# Designing a minibinder for a type I restriction enzyme R protein domain

How can a small protein cover an oily patch while also satisfying the charges and backbone groups around it? That was the problem posed by this N-terminal domain-containing type I restriction enzyme R protein from Gammaproteobacteria, whose site set a largely hydrophobic helix face beside a strand edge. All structures and outcomes here came from computer prediction, and real binding may differ.

Target sequence: MNAVGNKVFQALTRFLKQDLDLLEIDANERTITHRVAIYLQELFPEMDVDCEYNRDDHDPKEMYLPGGEGDAYDTDAQTVYPDIIVHRRKTGENLLVMEFKKTSSRVDDKKDFMKLHEFKTQLRYQYAIFVEFDVGFSSIGISRVEWVNA

Starting binder, 70 residues: PREVKVEVYVPEGVNLPEVADEAREEARRRVGDEPANIEVTLYNERTGWPLMTVYYKADGSVGTAKFPVR

This is the structural model for those sequences.
Amino acid sequence: MNAVGNKVFQALTRFLKQDLDLLEIDANERTITHRVAIYLQELFPEMDVDCEYNRDDHDPKEMYLPGGEGDAYDTDAQTVYPDIIVHRRKTGENLLVMEFKKTSSRVDDKKDFMKLHEFKTQLRYQYAIFVEFDVGFSSIGISRVEWVNA
Amino acid sequence: PREVKVEVYVPEGVNLPEVADEAREEARRRVGDEPANIEVTLYNERTGWPLMTVYYKADGSVGTAKFPVR
């Protein structure tokens, strides 16, 4: 396992140990993202770990989703907000992008994998990973950890 | 509760949940009746890569993380 993979393993294991109760209650996905981001930042101390970050390290690429009023114009552009990234701001160093999903979600995961593929190809993220969390009463944990090739 | 960590290296083809349960039972015997959280991580013995972690909490809850590496 490469060094990034080992750190992702450590962050997810720490989440399992520290925050299992969040999965028991089917906590909001952003709550899960926040906890994992804390552990990732500790493991990548010289990087920036950001959640729902939609900027490049230079001037913003033009992807707008104005709240409500720009919907007609935004149907021609897709806005991509990754759950977690590990990067160096103001540089071209884009190391890791992650997408999370809970098993309670009824949304197909095709969009998640398409987003990860686009982050690798368009913004040159070195690693892209999809993580699915089991939530609820009888089976809790991390059911899927899938690396995206591009 | 007491924190116990167990690492087990396994050959390919073993039943991972069964191995994890055996490791948990052995750890349980070592701590007796003491409340304990037991972390079991199974590794591929050839490559050293993690395959699965099971966290058995003292309150009876169990969390499982699967790490398919490819």
């Amino acid at each position: 396992m490469n060094a990034v993979g080992n750190k992702v393993f450590q962050a997810l294991t720490r989440f399992l140990k520290q925050d299992l109760d969040l999965l028991e209650i089917d906590a909001n996905e952003r709550t899960i993202t926040h906890r994992v981001a804390i552990y990732l930042q500790e493991l990548f101390p010289e990087m920036d770990v950001d959640c729902e970050y939609n900027r490049d390290d230079h001037d913003p690429k033009e992807m707008y989703l104005p709240g409500g009023e720009g919907d007609a114009y935004d149907t021609d552009a897709q806005t991509v907000y990754p759950d977690i990234i590990v990067h160096r701001r103001k540089t071209g160093e884009n190391l890791l992008v992650m997408e999370f999903k809970k098993t309670s979600s009824r949304v197909d995961d095709k969009k998640d994998f398409m987003k990860l593929h686009e982050f690798k190809t368009q913004l040159r993220y070195q690693y892209a990973i999809f993580v699915e969390f089991d939530v609820g009463f009888s089976s809790i944990g991390i059911s899927r950890v899938e690396w995206v090739n591009a | 509760p007491r924190e116990v960590k167990v690492e087990v290296y396994v050959p390919e083809g073993v039943n991972l949940p069964e191995v994890a349960d055996e490791a948990r039972e052995e750890a349980r015997r070592r701590v007796g009746d003491e409340p304990a959280n037991i972390e079991v991580t199974l590794y591929n013995e050839r490559t050293g890569w993690p395959l699965m972690t099971v966290y058995y909490k003292a309150d009876g809850s169990v969390g499982t993380a699967k790490f398919p590496v490819r």

Initially, binder Thr64 and Lys66 made backbone hydrogen bonds along the target strand at Ile140 and Ile142. Binder Thr41, Pro50 and Phe67 gathered around target Phe9, and binder Glu39 formed a salt bridge with target Lys17. Each variant introduced swaps into the working design, the best binder so far.

## 1. Tyr55 to Phe, Arg70 to Met

With these swaps, predicted association deteriorated sharply. Binder Tyr55 had rested against target Leu16 and Lys17, while Arg70 had grazed target Trp147. The variant lost a hydroxyl and a charge, but had no reliable placement to show which mattered.

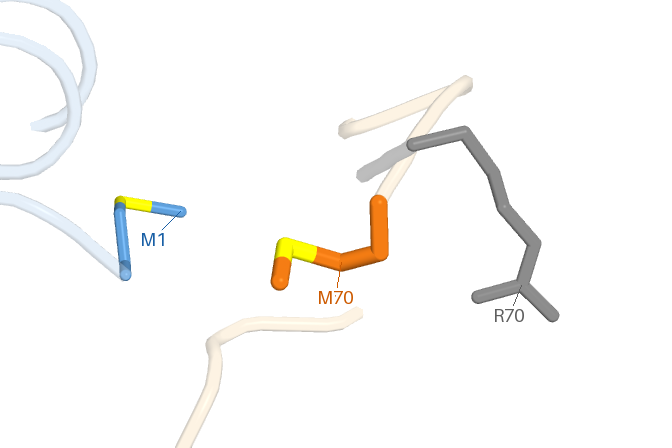
Arg70 to Met near target Met1, overlaid on the earlier pose, with the old side chain gray, the new one orange and the target blue. Here and below, any dashes link polar atoms that lie close in one sampled model; the description keeps to bonds found in a majority of the models.

## 2. Ser61 to Asp, Phe67 to Leu

Predicted affinity stood far below that of the working design, and the binder's position became uncertain. Its Phe67 had covered target Phe9, Leu12 and Val145, which a smaller leucine might do less well. Asp61 could also have been repelled by target Glu24.

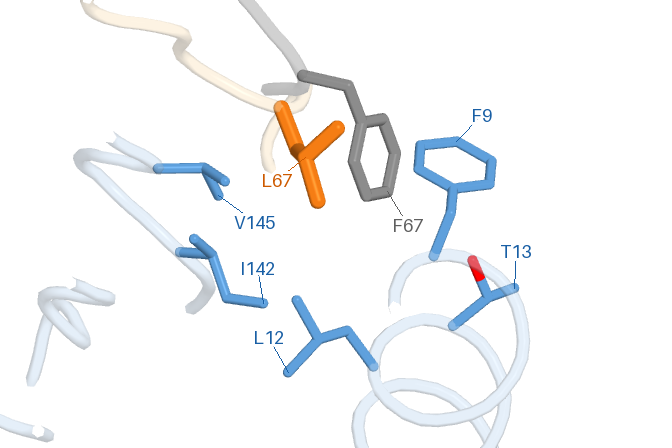
Phe67 to Leu with target Phe9, Leu12, Thr13, Ile142 and Val145.

## 3. Thr53 to Met, Ser61 to Thr

These swaps were expected to raise affinity. Binder Thr53 had scarcely reached the target helix, whereas the longer, flexible methionine lay against its Leu16 and Lys17, displacing binder Tyr55 from Leu16. Thr61, like serine, only brushed target Leu20 and Glu24. Methionine's reach seemed the likelier explanation, though untested alone. Both swaps entered the working design.

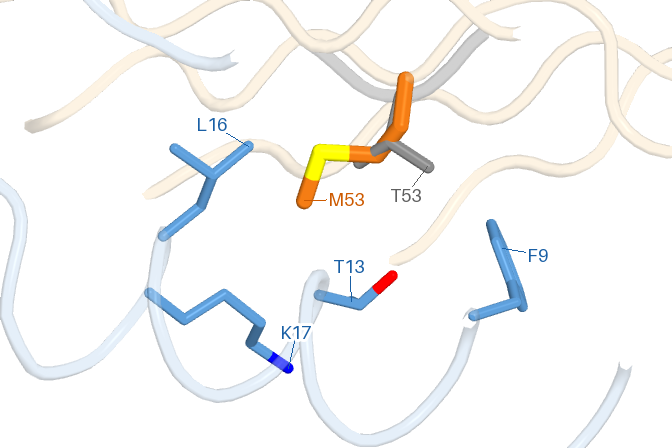
Thr53 to Met with target Phe9, Thr13, Leu16 and Lys17.

## 4. Met53 to Thr, Thr61 to Ser, Lys66 to Leu

This variant's predicted grip was much looser than before. Reverting position 53 gave up its packing on the target helix, and binder Tyr55 returned to target Leu16. Leu66 kept the backbone bond to target Ile142, so the contacts revealed no additional cost of losing lysine.

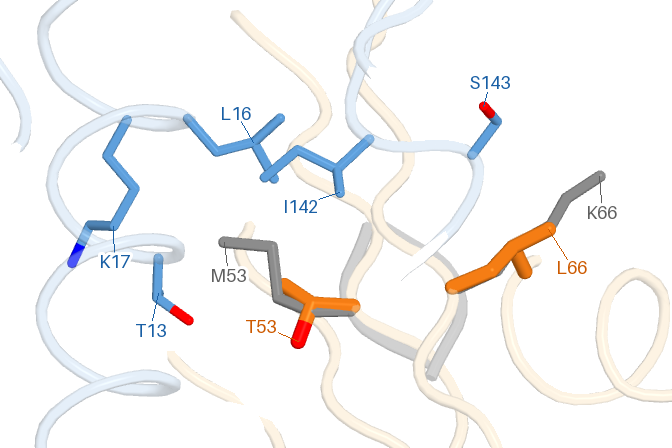
Lys66 to Leu and Met53 to Thr with target Thr13, Leu16, Lys17, Ile142 and Ser143.

## 5. Ala65 to Val, Phe67 to Val

Modelled binding was diminished by this pair. Binder Val65 added target Phe9, Leu12 and Leu16 to alanine's contact with Ile142, but Val67 traded target Val145 for Met1. Binder Thr64 also lost its backbone bond to target Ile140, suggesting that the extra packing came at the expense of strand pairing.

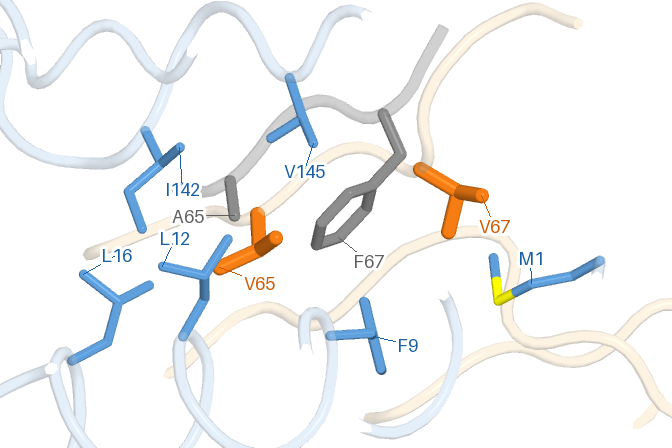
Ala65 to Val and Phe67 to Val with target Met1, Phe9, Leu12, Leu16, Ile142 and Val145.

## 6. Glu39 to Trp, Trp49 to Met

With these swaps, association seemed to collapse in the model, leaving no trustworthy pose. Tryptophan could not replace binder Glu39's salt bridge to target Lys17, and methionine lacked the broad ring that Trp49 had laid on target Met1. Either loss could have contributed.

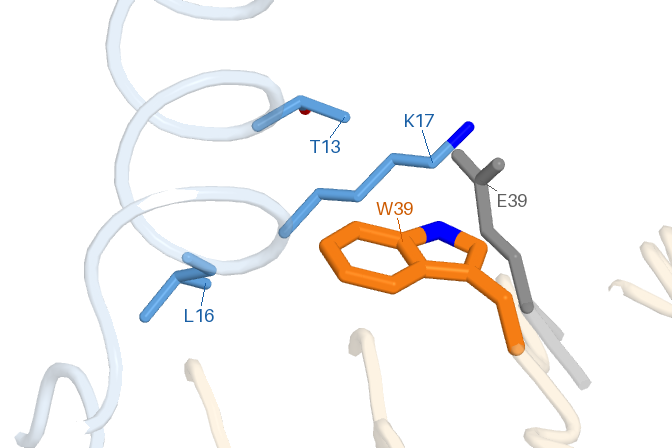
Glu39 to Trp with target Thr13, Leu16 and Lys17.

## 7. Val62 to Lys, Gly63 to Phe

Computed affinity fell well below the working design's. Both original residues had lightly touched target Leu20 and Ile140. Binder Lys62 made no lasting contact, while Phe63 reached target Leu16, Lys17 and Leu20. Binder Thr64 again lost its bond to target Ile140, perhaps because the large ring pushed the strands apart.

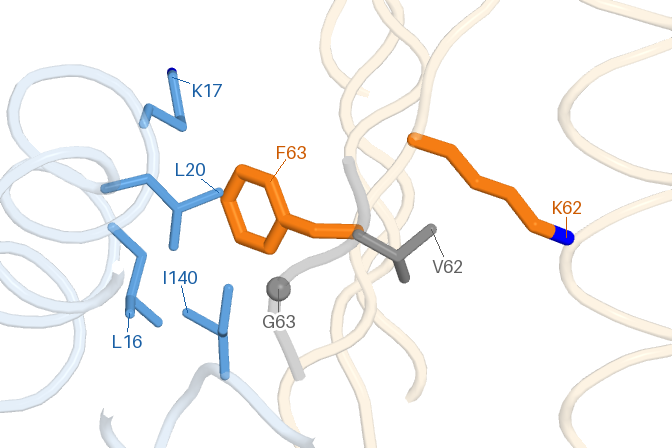
Gly63 to Phe and Val62 to Lys with target Leu16, Lys17, Leu20 and Ile140.

## 8. Glu3 to Met, Glu39 to Ser, Ala65 to Met

This trio was expected to lower affinity greatly. It removed both binder carboxylates near target Lys17 and lengthened the side chain facing target Ile142. Lost attraction and crowding were both plausible, but the pose was too uncertain to judge.

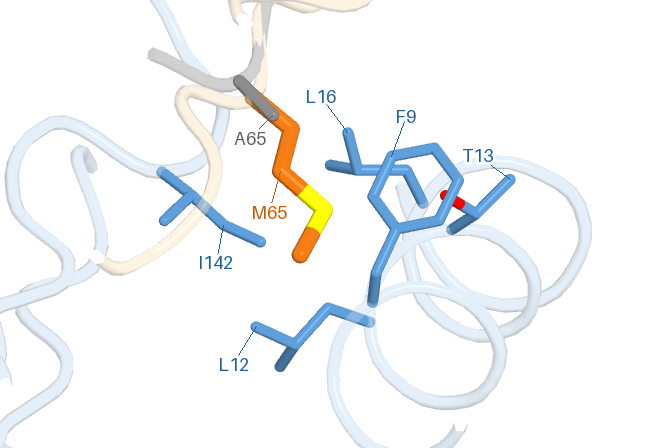
Ala65 to Met, overlaid on the earlier pose, with target Phe9, Leu12, Thr13, Leu16 and Ile142.

## 9. Glu3 to Tyr, Pro50 to Asn

The variant's modelled grip was looser than before. Binder Tyr3 packed against and hydrogen-bonded to target Lys17, which glutamate had only grazed. However, Asn50 lost proline's contact with target Met1, and binder Trp49 moved onto target Phe9 as Thr41 left it. Proline's rigid ring may have helped organize this loop.

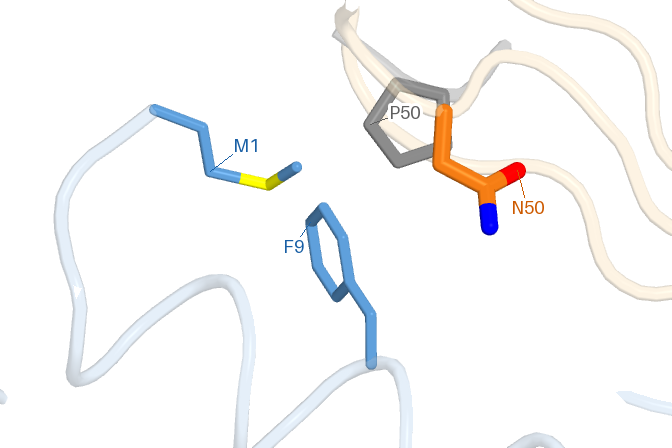
Pro50 to Asn with target Met1 and Phe9.

## 10. Glu39 to Asp, Ala65 to Glu

Predicted binding was severely diminished, and no dependable pose emerged. Aspartate retained the charge but might have been too short to reach target Lys17. Binder Glu65 put a carboxylate where alanine had met oily target Ile142, and burying an unpaired charge is costly.

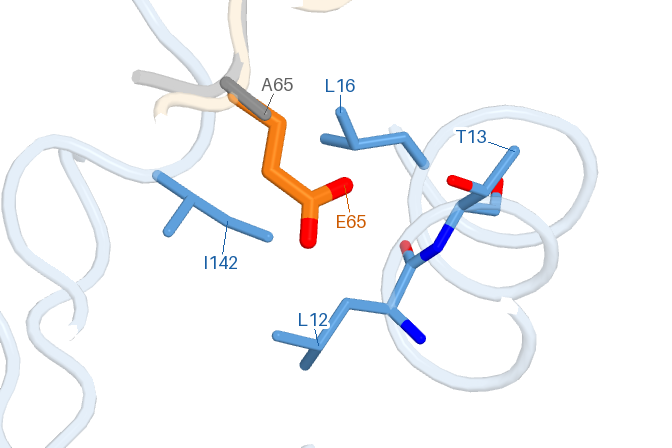
Ala65 to Glu, overlaid on the earlier pose, with target Leu12, Thr13, Leu16 and Ile142.

## 11. Tyr43 to Leu, Tyr55 to Phe

With these swaps, modelled association deteriorated markedly. Binder Phe55 kept target Lys17 and gained Leu16, but Leu43 lost tyrosine's light touch on target Phe9, and binder Thr41 left that ring too. Poorer coverage of Phe9 may have mattered, as may the hydroxyl at 55, missing here and in variant 1.

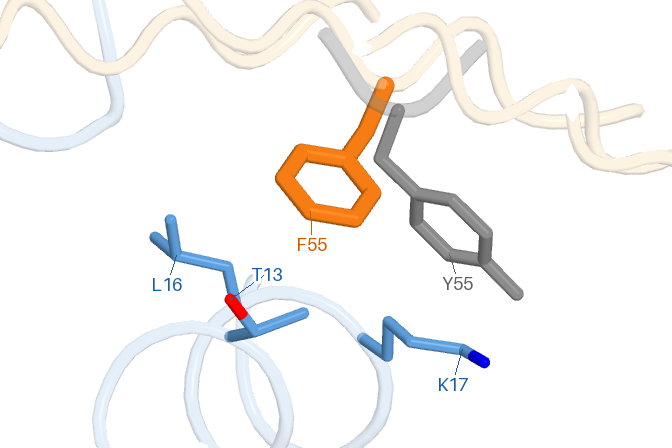
Tyr55 to Phe with target Thr13, Leu16 and Lys17.

## 12. Ala65 to Thr, Pro68 to Glu

Predicted affinity stood far beneath the working design's. Binder Thr65 still met target Ile142, but Glu68 largely gave up proline's packing on target Val145. Both swaps brought polar groups toward hydrocarbon, a probable mismatch.

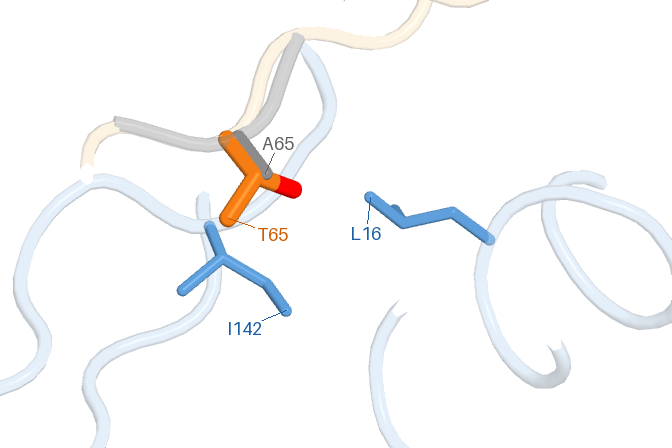
Ala65 to Thr with target Leu16 and Ile142.

## 13. Glu39 to Trp, Ala65 to Thr

These swaps were expected to lower affinity steeply, and the binder could not be placed reliably. Thr65 had been compatible with a defined pose in variant 12, so suspicion fell on losing Glu39's salt bridge to target Lys17.

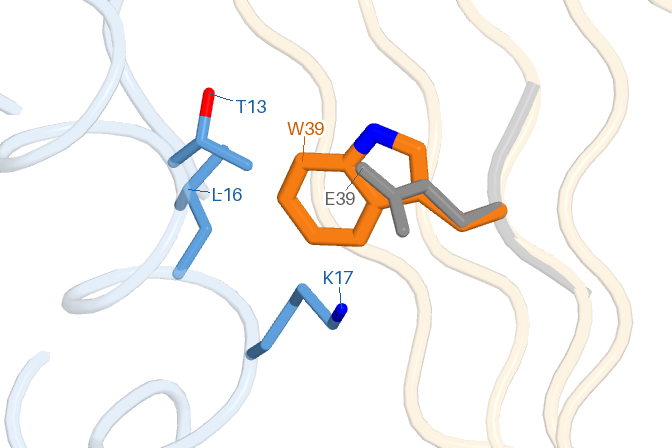
Glu39 to Trp, overlaid on the earlier pose, with target Thr13, Leu16 and Lys17.

## 14. Tyr56 to Trp, Gly63 to Ala

This variant's predicted grip was tighter than before. Binder Ala63 settled against target Leu20, which glycine had merely skimmed, and Trp49 gained target Gly5. A methyl group apparently fitted without the disruption seen in the Phe63 variant. Neither residue at 56 engaged the target steadily, although an indirect benefit remained possible. Both swaps were carried forward.

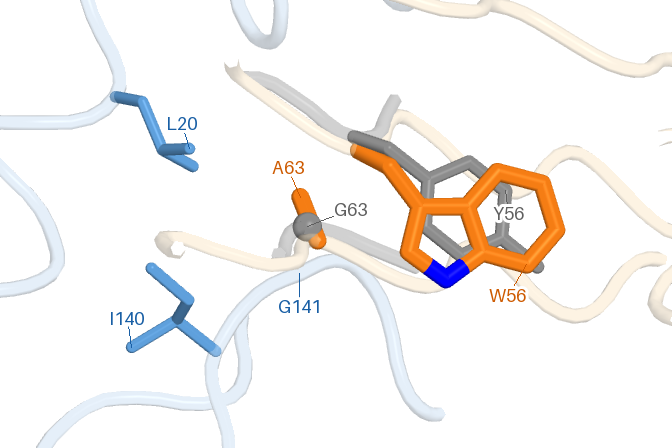
Gly63 to Ala and Tyr56 to Trp with target Leu20, Ile140 and Gly141.

## 15. Glu22 to Arg, Met52 to Arg, Lys57 to Arg

Modelled binding was enhanced by these swaps. Binder positions 22 and 52 stayed clear of the target, and Arg57, like lysine, only skimmed target Leu20. Binder Ala63 gained target Ile140 while Met53 lost target Thr13, shifts that did not clearly explain the gain. All three arginines joined the working design.

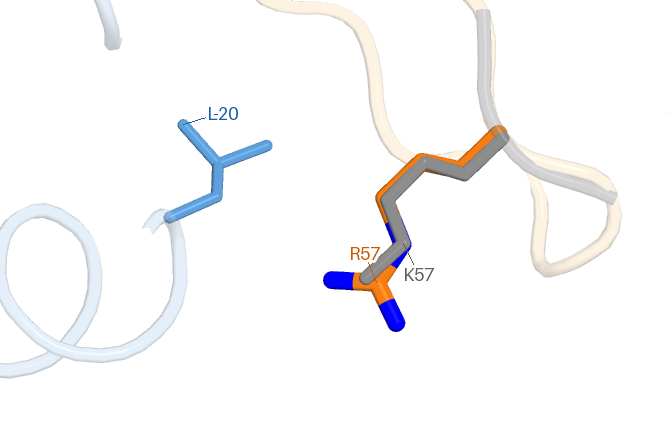
Lys57 to Arg with target Leu20.

## 16. Tyr55 to Asp, Val62 to Met

With this pair, predicted association weakened greatly. Binder Tyr55 had packed against target Lys17, which Asp55 hardly reached despite its complementary charge. Met62, like valine, only grazed target Ile140, and binder Ala63 lost its packing there. Charge seemed a poor substitute for a ring lying along the lysine.

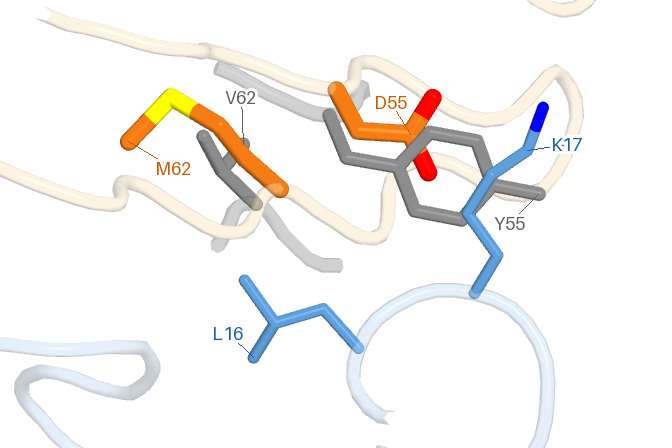
Tyr55 to Asp and Val62 to Met with target Leu16 and Lys17.

## 17. Trp49 to Tyr, Ala63 to Arg

Computed affinity dropped far below the working design's, with no credible pose. Binder Trp49 had spanned target Met1, Asn2, Gly5 and Trp147, perhaps too wide a surface for tyrosine. Arg63 brought bulk and charge where alanine had fitted against target Leu20 and Ile140.

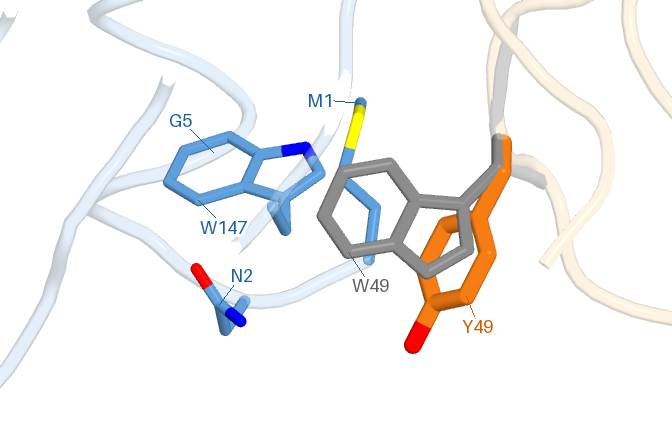
Trp49 to Tyr, overlaid on the earlier pose, with target Met1, Asn2, Gly5 and Trp147.

## What the predictions favored

Variant 15 was the best overall, with predicted binding far stronger than at the start and a confidently modelled interface. It carried Arg22, Arg52, Met53, Trp56, Arg57, Thr61 and Ala63.

Final binder: PREVKVEVYVPEGVNLPEVADRAREEARRRVGDEPANIEVTLYNERTGWPLRMVYWRADGTVATAKFPVR

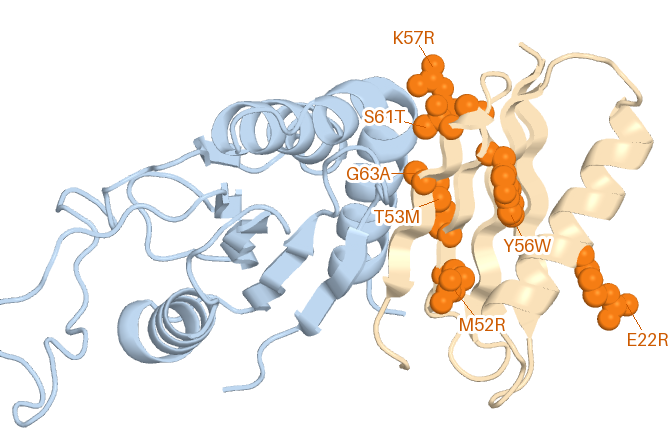
The final complex, with the target pale blue, the binder pale orange and side chains differing from the start as orange spheres.

Because swaps always came in groups, individual preferences remained inferences. The predictions favored backbone pairing from binder Thr64 and Lys66 to target Ile140 and Ile142, with small nonpolar side chains at binder positions 63 and 65. Larger hydrophobic groups suited the surroundings: binder Met53 on target Leu16, Phe67 on target Phe9 and Val145, and Trp49 across the target's N-terminus and Trp147. Binder Pro50 and Thr41 helped cover target Phe9, and Pro68 covered target Val145.

Target Lys17 was best served by binder Glu39's long acidic side chain and Tyr55's ring, while binder Thr61 supplied a hydrogen bond to target Glu24. The predictions argued against replacing Glu39, shrinking the aromatics at 49 and 67, putting charge against the oily patch, and adding bulk at the expense of strand pairing.